Antibody Fv variants against RsxB

The starting design was an antibody Fv that sat with both its heavy chain (HC) and its light chain (LC) against the bacterial electron transport complex subunit RsxB. All structures and binding outcomes here were computed, and none came from an assay. Numbering runs sequentially along each chain rather than following an antibody scheme.

Target: MSRKNKGKNKVTVYPDWCKGCGICVEFCPGKVLGLSLEGKAVVEREEDCIRCGFCELHCPDFAIVVSDKEPMENGLSEKDAETAPPKKKAGKGA

Starting design: VH: QVQLQQSGPRLVRPSQTLSLTCAISGDSVNKDFSIWSWIRQSPSRGLEWLGRTLYFYYWSNKYAVSVESRITVNPDTSRNQFTLQLNSVTPEDTALYYCARQHLGYSSGVYFDYWGQGTLVTVSS VL: QSALTQPASVSGSPGQSITISCTGTSSDVRGLKFVHWYQQHPDKAPKVLLYEVSKRASGVSSRFSGSKSGNTASLTISGLQAEDQADYHCQSRGRNGNLVFGGGTKLTVL

Backbone model:
């Protein structure tokens, strides 16, 4: 496993889309994702994401996006990411 | 066609280790998106998930809280199988033991789609 | 004592409809989002009937339907037939990723 991608990823969950199947939590290699008390995916260890693409490709609700981490104090607000529709596409290019 | 074939002793004495094997054909124990579980069934407790192993970038194990201090599930890629070891058994561990697969495919329900034939294990003096 | 509670038994006559409930009763399974249902005939391994609350597995009759309200999922079998006599188990996932089965329901067709 390459660790060169750690610390460079922003992981966003759209909770209104997430129906709580738990697939992303089960398979996440970095244990980045967990389930909230409401049973929805939540980000717990963003810095451990290796950008494997699993959660984006296999989320049946298309509720998770992994993007480049914005520089501190120079990035766009997180509300832009949370209000955007998911960008999901099958075959993201493995 | 995936098939799961179980083997192992059917009688185990209290305080000993219960050891069962599940041999896989039609799939690989280290195949991405397959989850390999042990489940047991008794009249008093019904179906009880015990633990699972899976491979995705790393081997990952997870065990039920009720047995986590006593259980090990080990994959064996060379024999294409996975094993259950349950230490320090008591008569409460008497049950019908199943191995089972979940597979995250294009028709996605994360349910147990293939089961072994079952092994009734009795824990008795 | 299962975190998912099912009635121990249910009975019905051929042609009737019956419903089997599955209720999350602990904090670990409160707020269930997905429930799967398995049918188990004597001396056989369980076989999936419904997944993700209401989706039928391949080859499963439309007589089987599922729903969920709050913490309770329901399996309904309409047009009850003799071959429906079996044990029925619900299954979900707890907060910590543990899989949880209900205690099982024995269905008797009278």
């Amino acid at each position: 496993m390459s660790r060169k991608n750690k610390g460079k990823n922003k992981v966003t969950v759209y909770p209104d889309w997430c129906k709580g199947c738990g697939i992303c939590v089960e398979f996440c290699p970095g244990k980045v994702l967990g389930l909230s008390l409401e049973g929805k995916a939540v980000v717990e260890r963003e810095e451990d994401c290796i950008r494997c693409g699993f959660c984006e490709l296999h989320c049946p609700d298309f509720a998770i996006v992994v993007s480049d981490k914005e520089p501190m104090e120079n990035g766009l607000s997180e509300k832009d990411a949370e209000t955007a529709p998911p960008k999901k596409k099958a075959g993201k290019g493995a | 066609q995936v098939q799961l074939q179980q083997s192992g002793p059917r009688l185990v004495r209290p305080s000993q280790t219960l050891s069962l094997t599940c041999a896989i054909s039609g799939d690989s124990v280290n195949k991405d998106f397959s989850i390999w579980s042990w489940i047991r069934q008794s009249p008093s407790r019904g179906l009880e998930w015990l633990g699972r192993t899976l491979y995705f970038y790393y081997w990952s194990n997870k065990y039920a809280v009720s047995v986590e201090s006593r259980i090990t599930v080990n994959p064996d890629t060379s024999r294409n199988q996975f094993t259950l070891q349950l230490n320090s058994v008591t008569p409460e561990d008497t049950a019908l033991y199943y191995c089972a697969r979940q597979h995250l495919g294009y028709s996605s329900g994360v349910y147990f789609d293939y089961w072994g034939q079952g092994t009734l294990v009795t824990v008795s003096s | 004592q299962s975190a998912l509670t099912q009635p121990a038994s249910v009975s019905g006559s051929p042609g009737q409809s019956i419903t089997i409930s599955c209720t999350g009763t602990s904090s670990d399974v409160r707020g269930l989002k997905f429930v799967h249902w398995y049918q188990q005939h004597p001396d056989k391994a369980p076989k999936v009937l419904l997944y993700e609350v209401s989706k039928r597995a391949s080859g499963v009759s439309s007589r089987f339907s599922g729903s969920k309200s709050g913490n309770t999922a329901s399996l309904t079998i309409s047009g009850l037939q003799a071959e429906d006599q079996a044990d029925y188990h619900c299954q979900s996932r707890g907060r910590n990723g543990n899989l949880v089965f209900g205690g099982g329901t024995k269905l008797t067709v009278l």

The HC covered a largely hydrophobic patch. HC I35, L54 and F56 gathered around target F27, HC F56, Y57 and Y58 lay against target P29, and HC F33 and L104 rested on the helix carrying target F54 and H58. Beside this patch, target E26 formed salt bridges with HC R52 and LC R93. The LC also reached the neighbouring loops, with LC K33 on target K19, LC F34 on target C21 and LC R95 on target L37.

Trial 1. HC R52Y + L54W changed two CDR-H2 residues, the arginine paired with target E26 and the leucine lying against target F27. Predicted binding was weaker, and the starting design remained the running best. The variant could not be placed reliably on the target. Loss of the charge pair and crowding by tryptophan were both plausible causes, but the trial could not separate them.

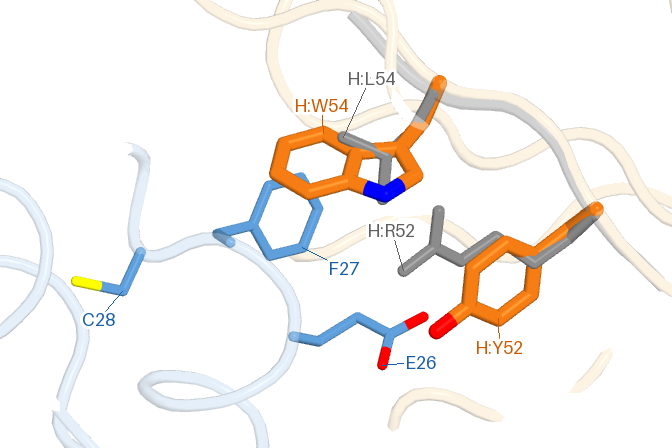
HC R52Y + L54W is laid onto the earlier design's pose near target E26, F27 and C28, with old side chains in gray, new ones in orange and target residues in blue. In every panel, a dashed line is a polar contact in that particular model; only those that persist from model to model count as bonds in the text.

Trial 2. LC F34Y + G97N replaced a CDR-L1 phenylalanine that touched target C21 and a CDR-L3 glycine that grazed target E26. Predicted affinity rose, and both swaps were carried forward. LC Y34 lay against target K19 and C21 and hydrogen-bonded to target D61, while LC N97 bonded to the backbone of target G22 and touched target L35. The pose shifted, and LC R95 left target L37. Either new polar group could have helped, so neither swap could be credited from this trial alone.

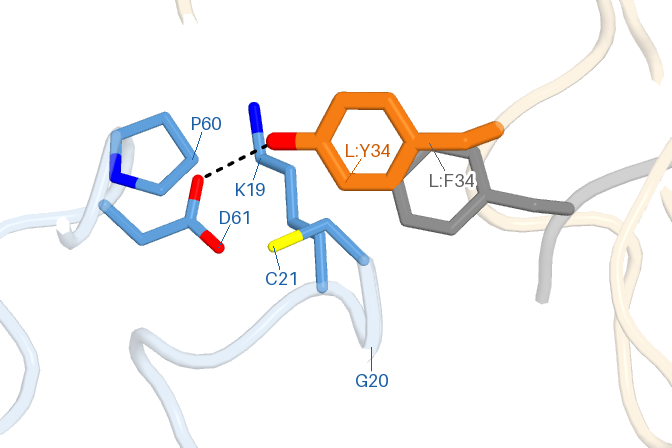
LC F34Y is shown with target K19, G20, C21, P60 and D61.

Trial 3. HC L104S put a small polar residue in place of the CDR-H3 leucine resting on target F54 and H58. The variant outperformed the running best in silico and took its place. The serine touched target I23 and hydrogen-bonded to target H58 through both side chain and backbone. The backbone of HC G105 also bonded to that histidine, and HC Y106 settled onto target L57 and H58. Removing the leucine's bulk probably let the loop approach the helix closely enough to use its polar groups.

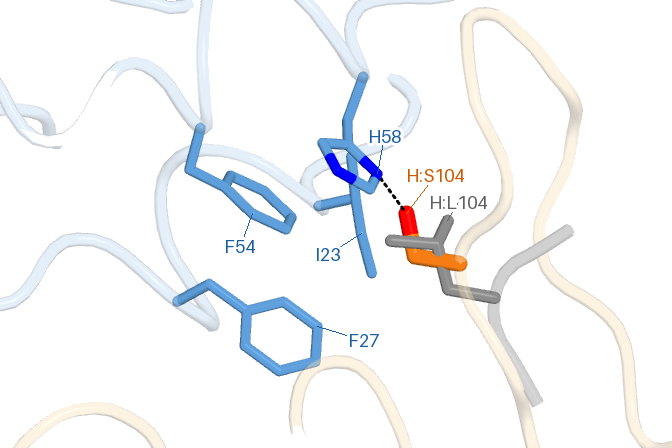
HC L104S is shown with target I23, F27, F54 and H58.

Trial 4. LC R93M exchanged a CDR-L3 arginine that paired with target E26, lay against target G22 and hydrogen-bonded to the backbone of target C21. Predicted affinity fell sharply, and the swap was dropped. No dependable pose emerged. Methionine is long and flexible but has neither a charge nor side-chain hydrogen-bond donors, which suggested that the site relied on arginine's guanidinium group.

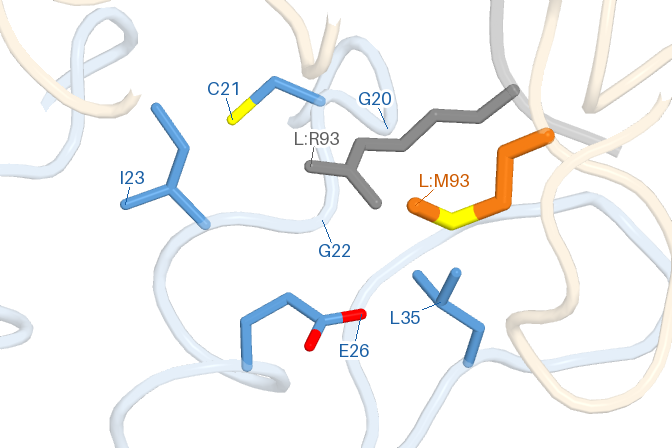
LC R93M is shown with target G20 to I23, E26 and L35.

Trial 5. HC Q102R altered a CDR-H3 glutamine that had no persistent contact with the target. Predicted binding was stronger, and this variant became the running best. The new arginine joined HC R52 and LC R93 in pairing with target E26. Elsewhere, HC S104 picked up target F54, LC R93 shifted its packing from target E26 to C21, and LC K33 was no longer near the like charge of target K40. The added salt bridge was the likeliest cause, perhaps helped by reduced repulsion.

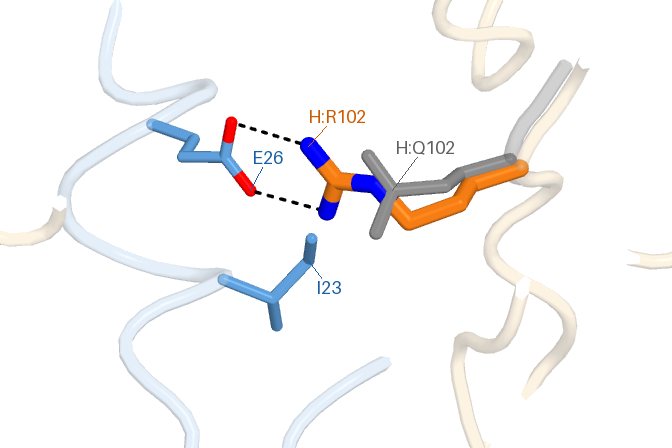
HC Q102R is shown with target I23 and E26.

Trial 6. HC S108L enlarged a CDR-H3 serine that only brushed target P60. It ranked worse than the running best and was set aside. The leucine found no stable partner, although HC S104 gained contact with target I23. The contacts did not explain the decline, though leaving a greasy side chain in solvent may have carried a cost.

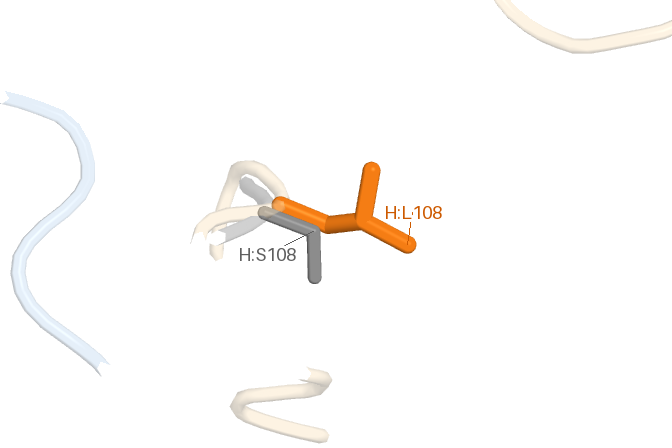
HC S108L is shown with no target residue near enough to be drawn.

Trial 7. HC S60P introduced proline at a CDR-H2 serine lying just within reach of target E26. Predicted affinity was far lower, so the serine stayed. The model gave no trustworthy placement of the complex. Since the serine offered so little direct contact, the cause was probably conformational: proline restricts the backbone and removes its amide hydrogen, which could have distorted the segment presenting HC R52 through Y58.

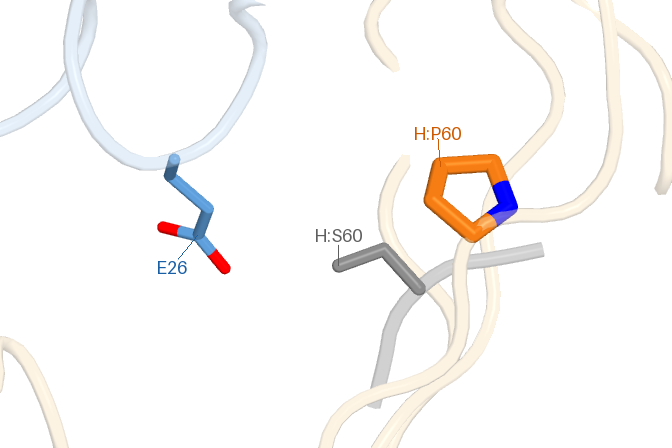
HC S60P is shown with target E26.

Trial 8. HC F33Y added a hydroxyl to the CDR-H1 ring that leaned on target F54 and H58. Predicted binding was essentially unchanged, and phenylalanine was retained. Tyrosine kept the same partners, so the ring appeared to be what mattered. HC Y106 lost its contacts with target L57 and H58, and HC S107 lost its backbone bond to target L57, without an evident net penalty.

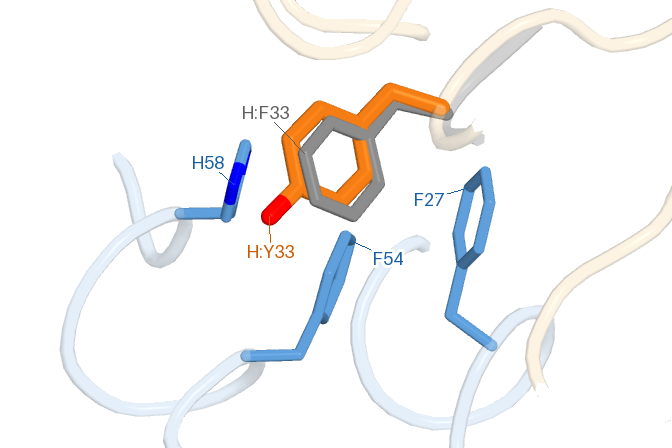
HC F33Y is shown with target F27, F54 and H58.

Trial 9. HC F33V replaced that same ring on target F54 and H58 with a short, branched side chain. The variant underperformed in silico and was not kept. Valine only skimmed target F27 and H58. HC S104 also lost target F54, and HC S107 lost both its backbone bond to target L57 and its contact with target F62. Taken with the tyrosine result, this suggested that the position needed an aromatic ring's reach and surface to meet the helix.

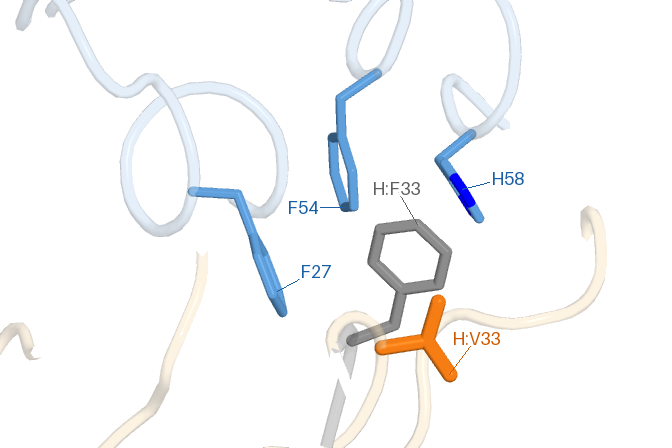
HC F33V is shown with target F27, F54 and H58.

Trial 10. HC S107G removed the side chain of a CDR-H3 serine that hydrogen-bonded to the backbone of target L57 and touched target F62. It ranked about level with the running best, which stayed in place. Glycine made only glancing contact with target L57 through P60. The serine's bonds apparently added little, perhaps because water could satisfy the same groups nearly as well.

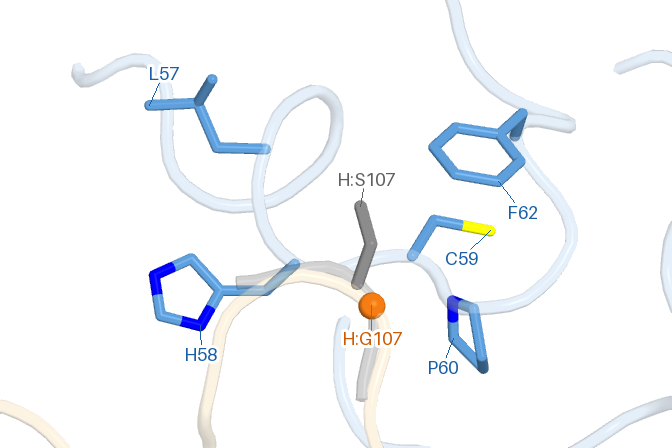
HC S107G is shown with target L57, H58, C59, P60 and F62.

Trial 11. LC Y34A cut back the tyrosine that lay across target K19, C21, P60 and D61, with a hydrogen bond to target D61 and a backbone bond to target K19. Predicted affinity fell, and the tyrosine was kept. Alanine retained only a faint contact with target K19. A methyl group presumably could not span the two target loops as the ring and its hydroxyl had.

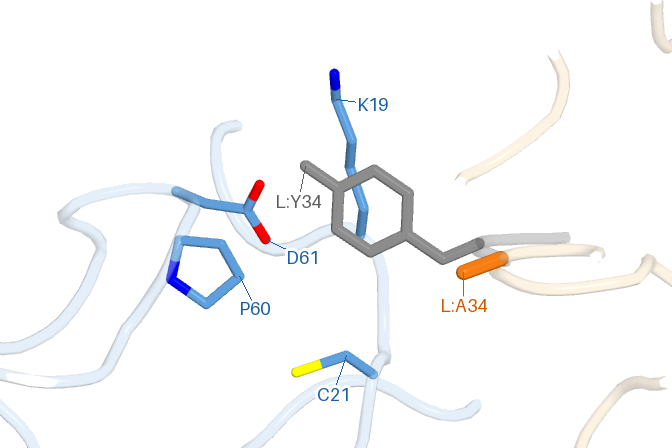
LC Y34A is shown with target K19, C21, P60 and D61.

Trial 12. LC N97G restored the starting glycine where asparagine had bonded to the backbone of target G22 and touched target L35. Predicted affinity held about steady, and the running best kept its asparagine. Glycine scarcely reached target L35. Among other shifts, LC Y34 gained target G20, LC K33 again approached target K40, and HC S107 lost contacts at target L57 and F62. The asparagine thus looked dispensable in this background, pointing to LC F34Y as the likelier source of the gain in trial 2.

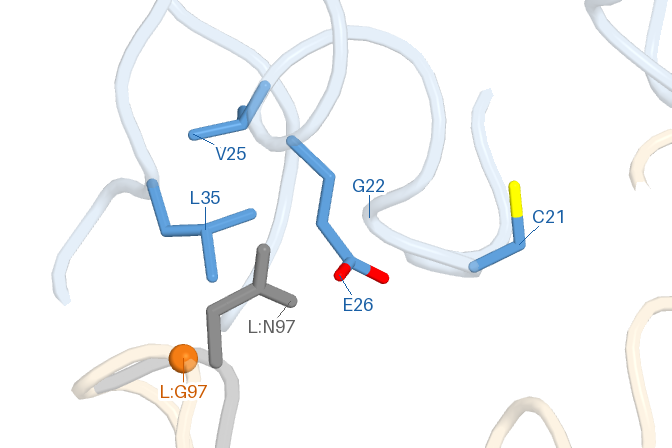
LC N97G is shown with target C21, G22, V25, E26 and L35.

Trial 13. LC K33N shortened and neutralised a CDR-L1 lysine that by now only grazed target K19, G20, E38 and G39. The variant performed about the same in silico and was not adopted. Asparagine settled against target K19, and LC Y34 gained contact with target G20. Neither addition registered in the outcome, as might be expected at a tolerant edge of the interface.

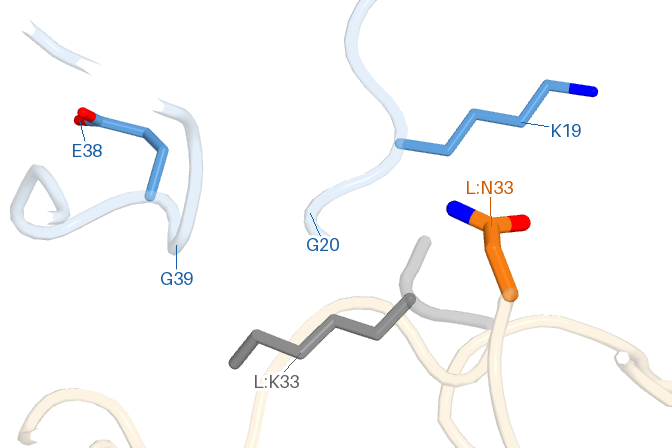
LC K33N is shown with target K19, G20, E38 and G39.

Trial 14. LC Y34F + R93K made conservative swaps at the tyrosine bonded to target D61 and at the arginine engaging target E26 and the backbone of target C21. Predicted binding was weaker, and neither was carried forward. Phenylalanine lay on target K19, G20 and C21 without the bond to target D61, while lysine touched target C21 but made no salt bridge despite its charge. Contacts from HC Y106 and S107 to the target helix were also lost. The missing polar interactions probably mattered, though the cost could not be assigned to either swap.

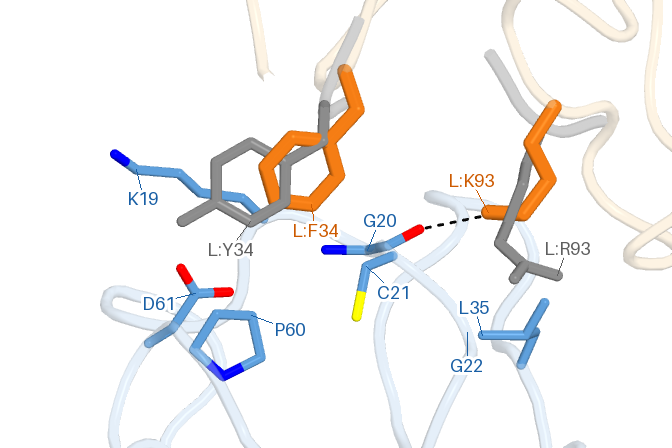
LC Y34F + R93K is shown with target K19 to G22, L35, P60 and D61.

Trial 15. HC L54F put an aromatic ring in place of the CDR-H2 leucine lying against target F27. It ranked far worse, leaving the running best unchanged. The pose was too uncertain for contacts to be read. The space around target F27, shared with HC I35 and F56, may have been too tight for a ring. That would also fit the tryptophan variant of trial 1, although it carried a second swap.

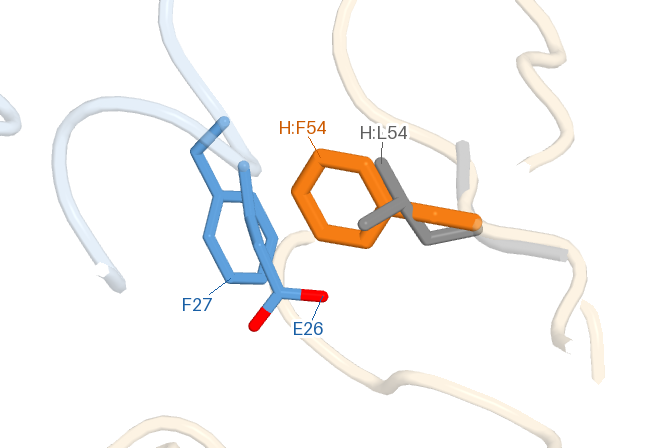
HC L54F is laid onto the earlier design's pose beside target E26 and F27.

The best design overall was the one from trial 5, carrying HC Q102R + L104S and LC F34Y + G97N. It ranked far better than the starting design, and its interface was predicted with confidence.

Final design: VH: QVQLQQSGPRLVRPSQTLSLTCAISGDSVNKDFSIWSWIRQSPSRGLEWLGRTLYFYYWSNKYAVSVESRITVNPDTSRNQFTLQLNSVTPEDTALYYCARRHSGYSSGVYFDYWGQGTLVTVSS VL: QSALTQPASVSGSPGQSITISCTGTSSDVRGLKYVHWYQQHPDKAPKVLLYEVSKRASGVSSRFSGSKSGNTASLTISGLQAEDQADYHCQSRGRNNNLVFGGGTKLTVL

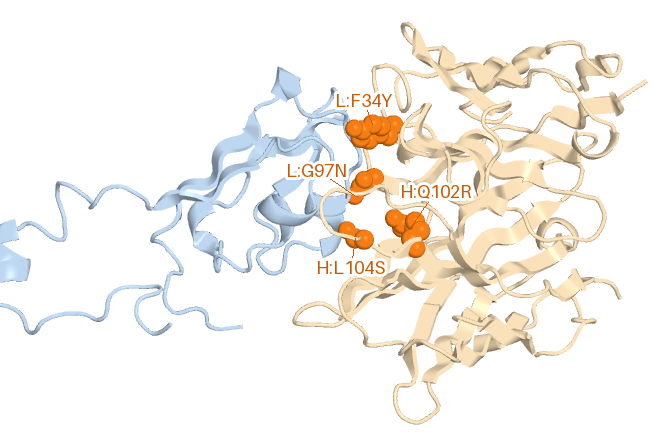
The whole final complex is shown with the target in pale blue, the binder in pale orange and the side chains that differ from the start as orange spheres.

The predictions favor a binder that surrounds target E26 with arginines, here HC R52, HC R102 and LC R93, with single swaps supporting the latter two. They favor an aromatic ring at HC 33 against target F54 and H58, serine over leucine at HC 104 so that CDR-H3 can hydrogen-bond to target H58, and tyrosine at LC 34 to reach from target K19 and C21 to D61. Target F27 and P29 take hydrophobic cover from CDR-H2, with leucine preferred at HC 54. HC 107, LC 33 and LC 97 tolerated the swaps tried. The predictions argue against an aromatic at HC 54, proline at HC 60, leucine at HC 108, small side chains at HC 33 or LC 34, and giving up the arginine at LC 93.